# Minibinder mutations against a Chromatiaceae GAF domain-containing protein

The target was a GAF domain-containing protein from Chromatiaceae.

Target sequence: MSSDLGQLRHALQNQNISNSEARQQILQCCLADLKIQQVGLWLFTDDDLLRCEMLLDKDTGFSQEPLLIDRWSFPGYFAALDQKKVIRAVDAQNDPATKDLTELFLKPFNIKSLLDVPIYRGDKLSGIICCEQTAVIKRWTDDEVAFVSAVADLYRSRFS

Starting binder: DKIVERLLERLLELYRELRKHRLNEEQKREALIEAQFIYIKAAPIRRQKLREIKRAKEAGEDEEEVEARLAEVERNQKRQDEAFLKVVEEIMSN

The two are predicted to dock like this:
């Protein structure tokens, strides 16, 4: 575990920080380590809609735009997400797992690459950490995937 | 800001129409896609305005004017978010 993950783990064990503050530190850690444009925390609602709960943009900071995607509109993406593995899309607008998102989300926000790491509660998918690179394609390394997966595990430990 | 206001009006019109009828599952799907489309079109505009405000602040422009611009963007965002969430709630509860 890198020193950044150790520091995050220590901070998240502090029960005096708010849930919002803990989510911010999780996103800050991912953004800083991957050096990307945006990182978001998306959680399933009670109605099985995947909603953005918090977004950190490198240039504009934190926001809580309730962006939303649903299984009816994006069946290919959710089929991939339901396979219980990381979605590692270098060319996201053409990747079989993520191309369903292209016209509604990827093109309007100029997103070229996606790394979506699932968050579980038991065996149930409860959300994702969504790492986004805009303007240019980013090739996700194995170390970057492992880092964000470890962060998702820390989220699970804090919020389970 | 004409575009953002028109998009808000489209969400409010959709909300009013949804309240008039019970929808089958396909109609709920269509309404949700339309609501998402309308809402998402506003987001790049807001994000670009936030970037411009950040640049103005870093360039040392009048702090009072910068804060007024930020407050307007945040107020419009809140109106868009609330309208969108009301539409989604109406679809899911229909």
């Amino acid at each position: 575990m890198s020193s950044d993950l150790g520091q995050l783990r220590h901070a998240l064990q502090n029960q005096n920080i708010s849930n919002s503050e803990a989510r911010q530190q999780i996103l800050q850690c991912c953004l800083a380590d991957l050096k990307i444009q945006q990182v978001g925390l998306w959680l399933f609602t009670d109605d099985d809609l995947l909603r953005c709960e918090m977004l950190l943009d490198k240039d504009t900071g934190f926001s809580q735009e309730p962006l939303l995607i649903d299984r009816w509109s994006f069946p290919g993406y959710f089929a991939a997400l339901d396979q219980k593995k990381v979605i590692r899309a270098v060319d996201a607008q053409n990747d079989p797992a993520t191309k369903d998102l292209t016209e509604l989300f990827l093109k309007p926000f100029n997103i070229k690459s996606l790394l979506d790491v699932p968050i579980y509660r038991g065996d149930k998918l409860s959300g994702i950490i969504c790492c986004e690179q805009t303007a240019v394609i980013k090739r996700w390394t194995d170390d970057e995937v492992a880092f964000v997966s470890a962060v998702a595990d820390l989220y699970r430990s804090r919020f389970s | 800001d004409k575009i953002v206001e028109r998009l808000l009006e489209r969400l409010l019109e959709l909300y009013r129409e949804l309240r008039k009828h019970r929808l089958n599952e396909e109609q709920k799907r269509e309404a949700l896609i339309e609501a998402q489309f309308i809402y998402i079109k506003a987001a790049p505009i807001r994000r670009q305005k936030l970037r411009e405000i950040k640049r103005a602040k870093e360039a040392g422009e009048d702090e009072e004017e910068v804060e007024a611009r930020l407050a307007e963007v945040e107020r419009n965002q809140k109106r868009q978010d609330e309208a969108f969430l009301k539409v989604v709630e109406e679809i899911m509860s229909n």

All structures and binding changes reported here were predicted, not measured.

## 1. Arg47→Met

The Arg47→Met variant was predicted to engage the target far less strongly than the baseline, the starting binder. On the binder's second helix, Arg47 had formed a salt bridge with target Glu65 and rested against Phe109. Methionine gave up both for target Asp57 and Thr60, suggesting that this acidic patch wanted a positive charge.

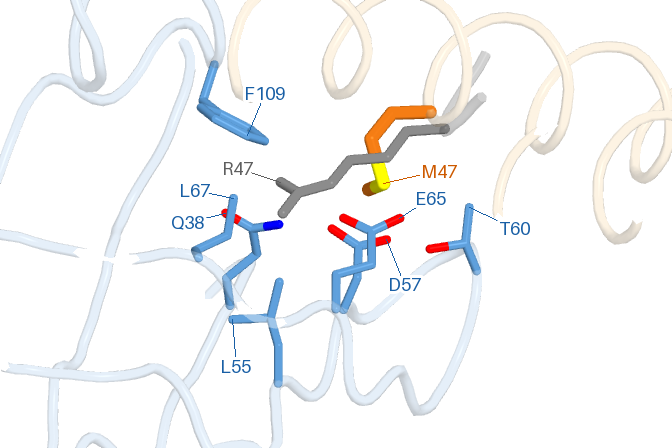
Arg47→Met near target Glu65 and Phe109, with the old side chain gray, the new one orange and target residues blue. Each close-up shows one of several predicted models, with close polar atoms joined by dashes; the description keeps to bonds found in a majority of the models.

## 2. Arg29→Leu + Phe37→His + Leu85→Tyr

I'd call Arg29→Leu + Phe37→His + Leu85→Tyr a heavy loser for predicted binding. Leu29 and His37 kept their target partners, Trp72 and Leu104. On the third helix, the bulkier Tyr85 traded target Pro66 for Leu49, while binder Gln36 shifted its hydrogen bond from the side chain of target Asp70 to its backbone. No single mutation could be blamed.

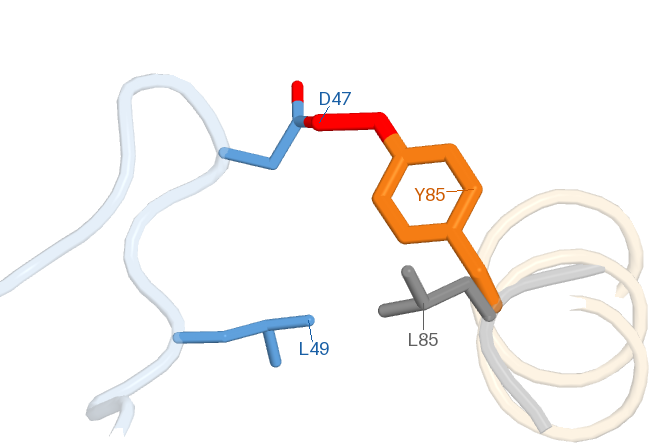
Leu85→Tyr near target Asp47 and Leu49, with the old binder overlaid on the new pose.

## 3. Leu32→Met

Following Leu32→Met, the binder was expected to bind about as strongly as before. Both hydrophobic side chains lay against target Asp70 and Trp72. A few contacts disappeared elsewhere at no evident cost, and Leu32 stayed.

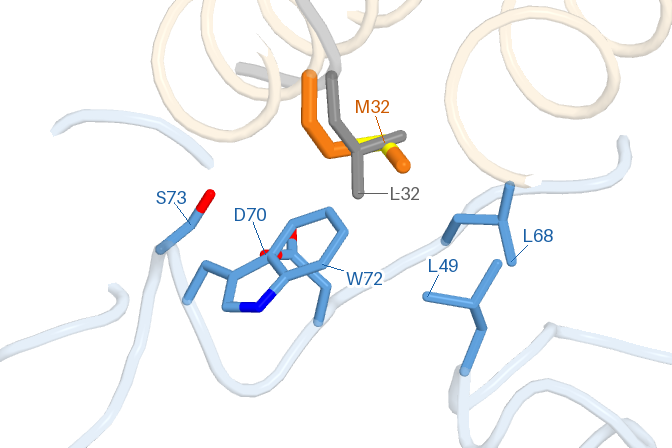
Leu32→Met beside target Asp70 and Trp72.

## 4. Arg29→Leu + Ala43→Lys + Pro44→Arg

The Arg29→Leu + Ala43→Lys + Pro44→Arg variant engaged the target far more weakly than the baseline in the prediction. It could not be placed reliably, so its contacts were unknown. Binder Ala43 and Pro44 had sat against target Phe109, and two long, charged side chains plausibly suited that nonpolar surface poorly.

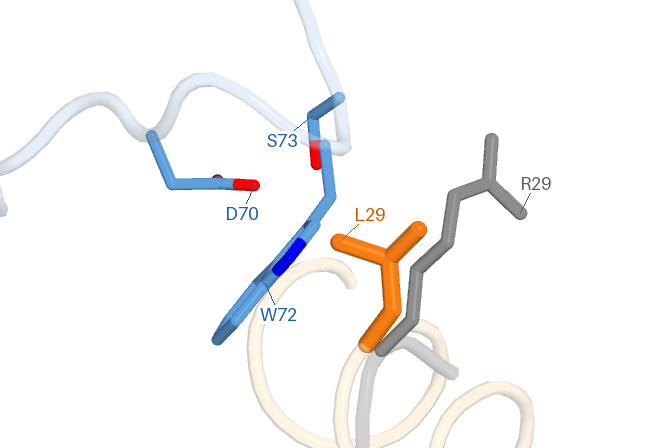
Arg29→Leu near target Trp72, with the variant overlaid on the earlier pose.

## 5. Ile40→Val + Arg47→Lys + Gln77→Glu

Ile40→Val + Arg47→Lys + Gln77→Glu came out a loser for predicted binding. Val40 still touched target Leu104, Phe105 and Phe109. Lys47 left target Glu65 for a salt bridge with Asp57 and a hydrogen bond to Gln38, while binder Glu77 brought a negative charge close to Glu65. Repulsion and the lost pairing may have outweighed the new bonds.

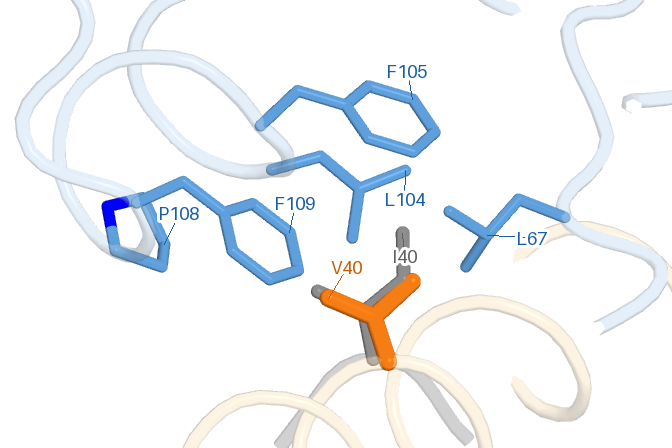
Ile40→Val among target Leu104, Phe105 and Phe109.

## 6. Leu85→Gln

After Leu85→Gln, modelled binding was much weaker. Leucine had covered target Pro66, whereas the polar glutamine met Leu68. Binder Tyr39 also lost Pro66, and Gln36 rearranged as in trial 2. Leucine's shape and hydrophobicity probably helped seat the binder on this loop.

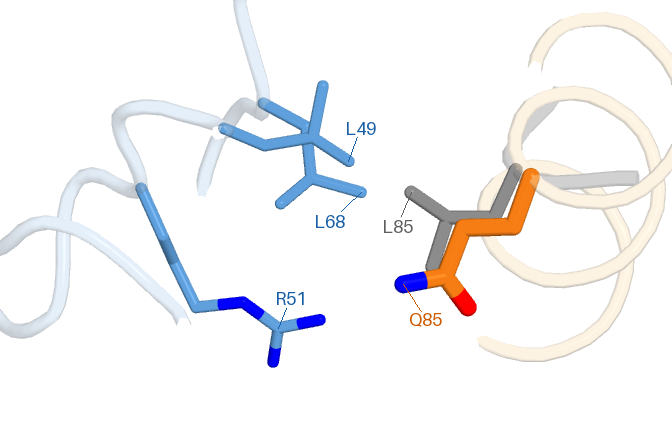
Leu85→Gln near target Leu68, with the old binder overlaid on the new pose.

## 7. Ile40→Val

The Ile40→Val variant was computed to engage the target more strongly than the baseline, and replaced it. Valine kept isoleucine's contacts with target Leu104, Phe105 and Phe109 and added Pro108. The shorter side chain may have let the helix settle into this hydrophobic patch. The loss in trial 5 therefore likely came from the accompanying mutations.

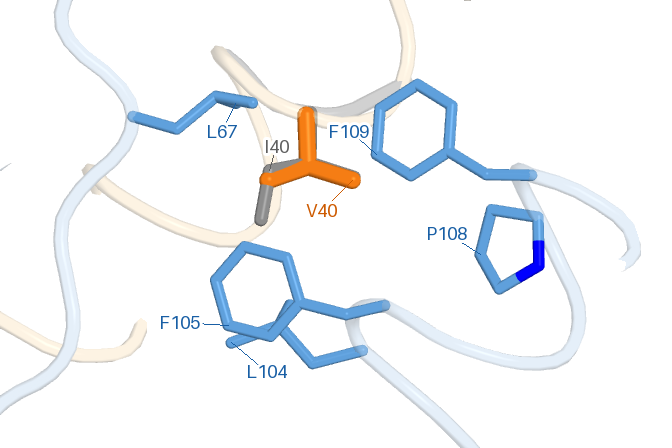
Ile40→Val against target Leu104, Phe105, Pro108 and Phe109.

## 8. Arg29→Lys + Leu50→Phe + Asp81→Gly

I'd rate Arg29→Lys + Leu50→Phe + Asp81→Gly a loser for expected binding. Lys29 and Phe50 retained target Trp72 and Thr60, respectively, but Gly81 only grazed Pro66, which aspartate had leaned on. Glycine may also have loosened the third helix, though its effect was not isolated.

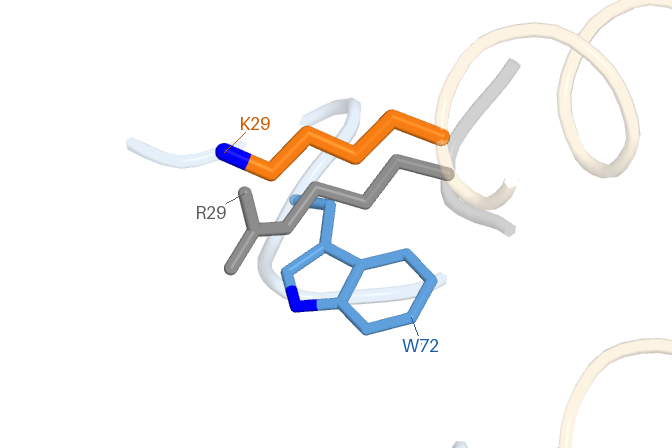
Arg29→Lys beside target Trp72.

## 9. Val40→Met

With Val40→Met, the binder was predicted to bind more weakly. Methionine kept target Leu104 and reached Leu67, but lost Phe105, Pro108 and Phe109. It was probably too long for the site, and a new salt bridge from binder Arg51 to target Asp57 did not compensate.

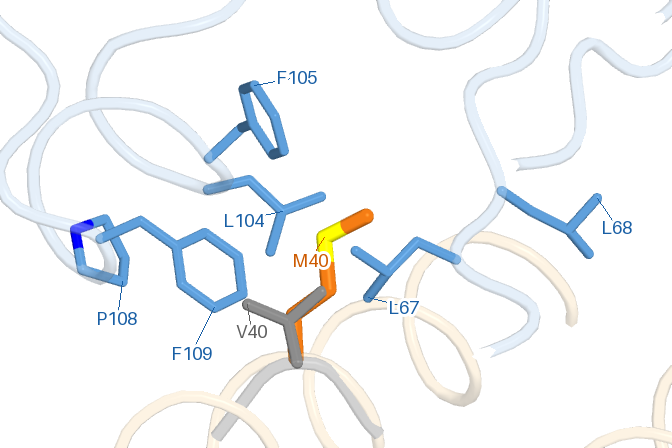
Val40→Met near target Leu67, Leu104 and Phe109.

## 10. Asp81→Asn

The Asp81→Asn variant was modelled as engaging the target about as strongly as the baseline. Asparagine stayed against target Pro66, and its amide added a hydrogen bond to the Gln64 backbone. The extra bond brought no clear gain, and the mutation was not kept here.

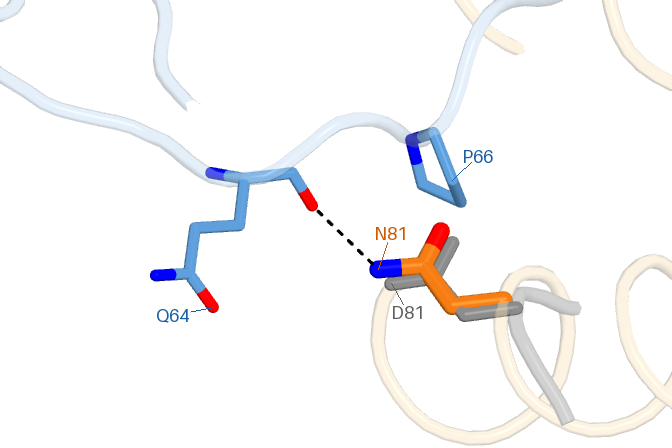
Asp81→Asn beside target Gln64 and Pro66.

## 11. Phe37→Tyr

I'd call Phe37→Tyr neutral for predicted binding. Either ring rested on target Leu104, and the added hydroxyl found no partner. Phe37 stayed.

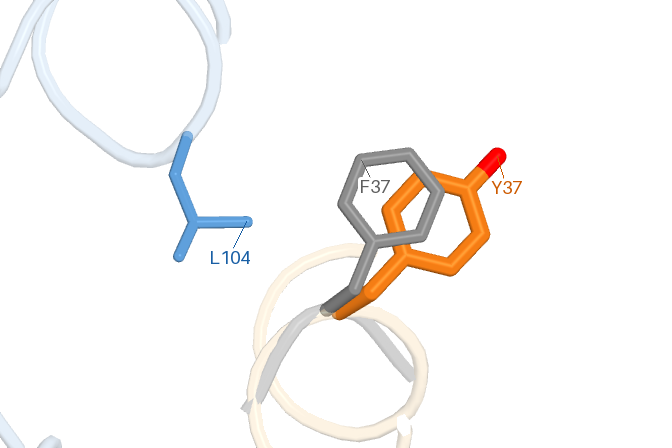
Phe37→Tyr against target Leu104.

## 12. Phe37→Met + Asp81→Glu + Leu85→Lys

Following Phe37→Met + Asp81→Glu + Leu85→Lys, computed binding fell sharply. Met37 held on to target Leu104, but both other residues left Pro66, Glu81 for a salt bridge with target Arg51 and Lys85 for Leu68. Binder Val40 also lost target Pro108 and Phe109. The pattern resembled the earlier Leu85 replacements, although all three mutations could have contributed.

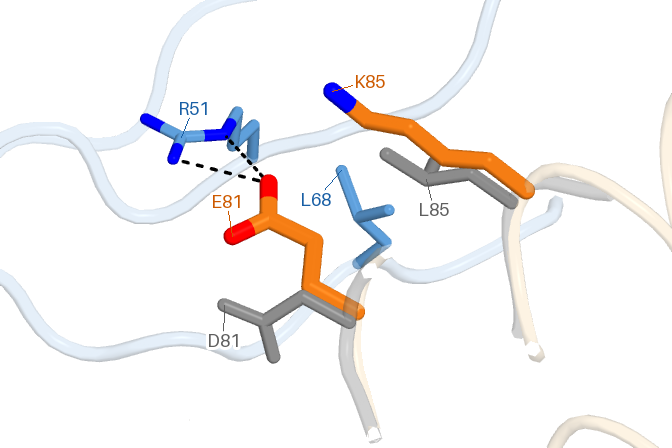
Asp81→Glu and Leu85→Lys near target Arg51 and Leu68, with the old binder overlaid on the new pose.

## 13. Ala43→Leu

The Ala43→Leu variant was expected to hold the target about as strongly as the baseline did. Alanine had touched only target Phe109, while leucine also reached Glu65 and Leu67. There seemed to be room for a larger nonpolar group, but the wider contact earned nothing, and the baseline stood.

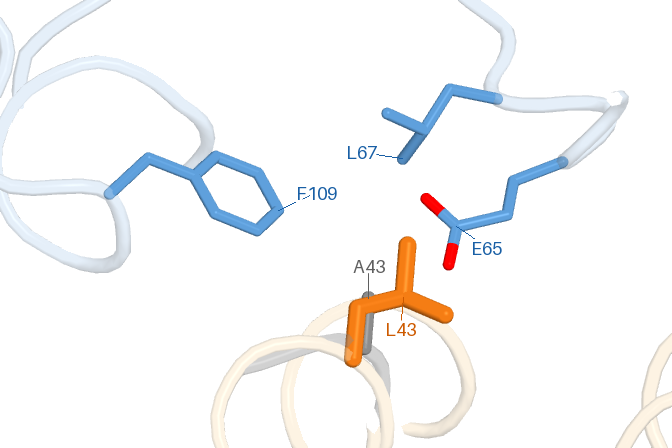
Ala43→Leu among target Glu65, Leu67 and Phe109.

## 14. Met92→Lys

Met92→Lys was a heavy loser for modelled binding. Near the end of the third helix, methionine had lain against target Asp47 and Leu49. Lysine only brushed Asp47, forming no salt bridge. The binder shifted, and its Arg29 and Tyr39 lost target Trp72 and Pro66, respectively. Methionine probably served as a hydrophobic anchor.

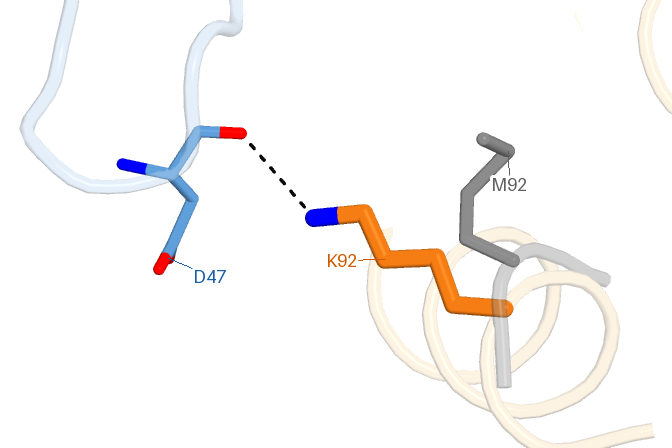
Met92→Lys near target Asp47, with the old binder overlaid on the new pose.

## 15. Ala43→Val + Pro44→Val + Asp81→Asn

After Ala43→Val + Pro44→Val + Asp81→Asn, the binder was predicted to bind more strongly, and all three mutations entered the baseline. Val43 kept target Phe109 and added Glu65, Val44 took over proline's contacts with Pro108 and Phe109, and Asn81 again bonded to the Gln64 backbone. Binder Lys54 gained a salt bridge with target Asp59.

Asp81→Asn alone had been neutral, pointing to the valines or the combination. Replacing a mid-helix proline may have steadied the helix while keeping its face nonpolar, but neither valine was tested separately.

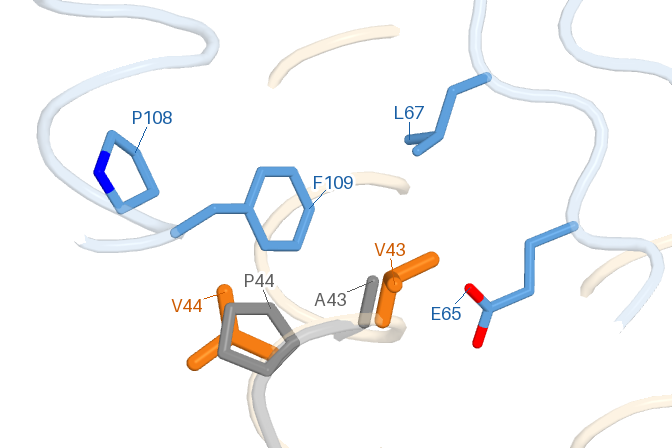
Ala43→Val and Pro44→Val near target Glu65, Pro108 and Phe109.

## 16. Val40→Ala

The Val40→Ala variant roughly matched the new baseline in predicted binding. Valine had nestled against target Leu104, Pro108 and Phe109, whereas alanine only skimmed Leu67, Leu104 and Phe109. Binder Val43 gained target Leu67, perhaps compensating. Avoiding bulk seemed to matter more here than filling the site. Val40 stayed.

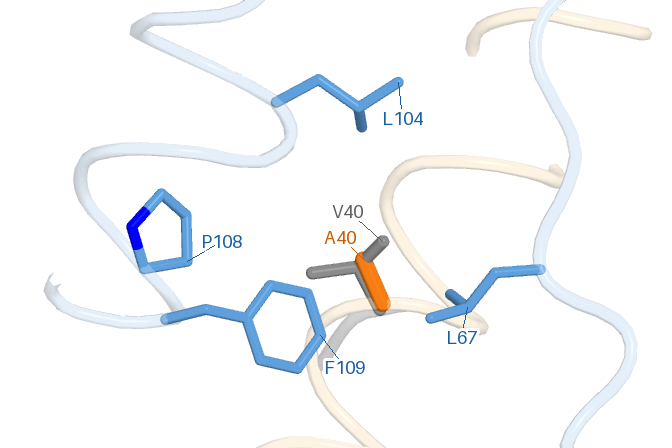
Val40→Ala near target Leu67, Leu104, Pro108 and Phe109.

## 17. Arg29→Leu

I'd call Arg29→Leu neutral for computed binding, and it was not kept. Leucine lay on target Trp72 as arginine had, so the charge appeared dispensable. This suggested that the other mutations drove the losses in trials 2 and 4.

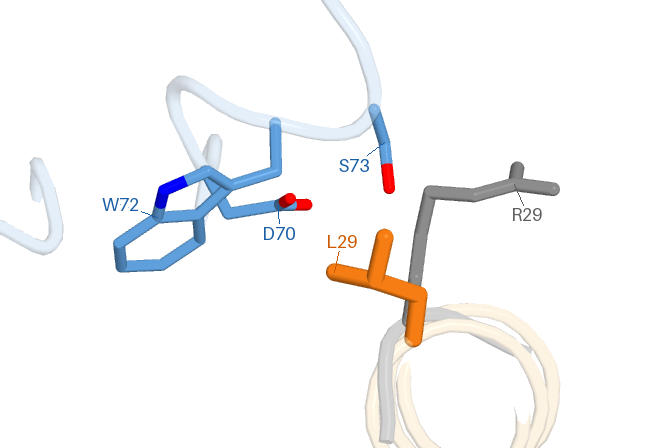
Arg29→Leu near target Asp70, Trp72 and Ser73.

## The final design

The best design came from trial 15 and carried Ile40→Val + Ala43→Val + Pro44→Val + Asp81→Asn. Its predicted binding was far stronger than the starting binder's, with a confidently modelled interface.

Final binder: DKIVERLLERLLELYRELRKHRLNEEQKREALIEAQFIYVKAVVIRRQKLREIKRAKEAGEDEEEVEARLAEVERNQKRQNEAFLKVVEEIMSN

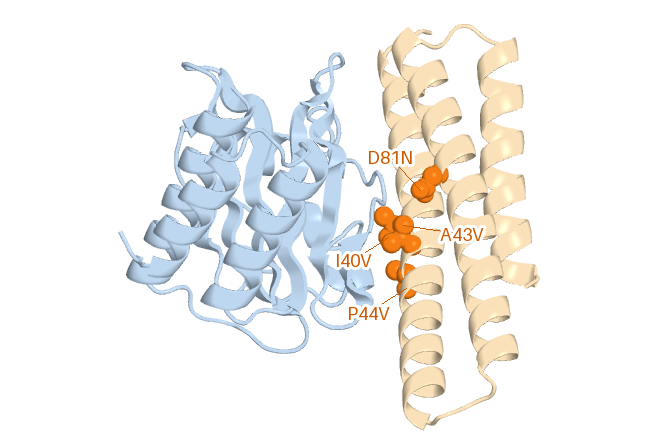
The final complex, with the target pale blue, the binder pale orange and the side chains that differ from the start as orange spheres.

## What the target wanted from a binder

The predictions favored compact nonpolar side chains at binder positions 40, 43 and 44, facing target Leu104, Pro108 and Phe109. Valine at all three fared best, with alanine comparable at 40. Longer residues at 40 did worse, as did a variant with charges at 43 and 44.

They also favored keeping binder Leu85 on target Pro66, Met92 on Leu49 and Arg47 paired with Glu65. Every variant that replaced one of these lost predicted binding, even when it made new salt bridges. Binder Gln36 was never mutated, but its hydrogen bond to the side chain of target Asp70 vanished in several of the largest losses.

Binder positions 29, 32 and 37 tolerated leucine, methionine and tyrosine, respectively, and position 81 accepted aspartate or asparagine. The changes to avoid were polar or charged residues at the hydrophobic anchors, extra length at position 40 and, less certainly, an acid next to target Glu65.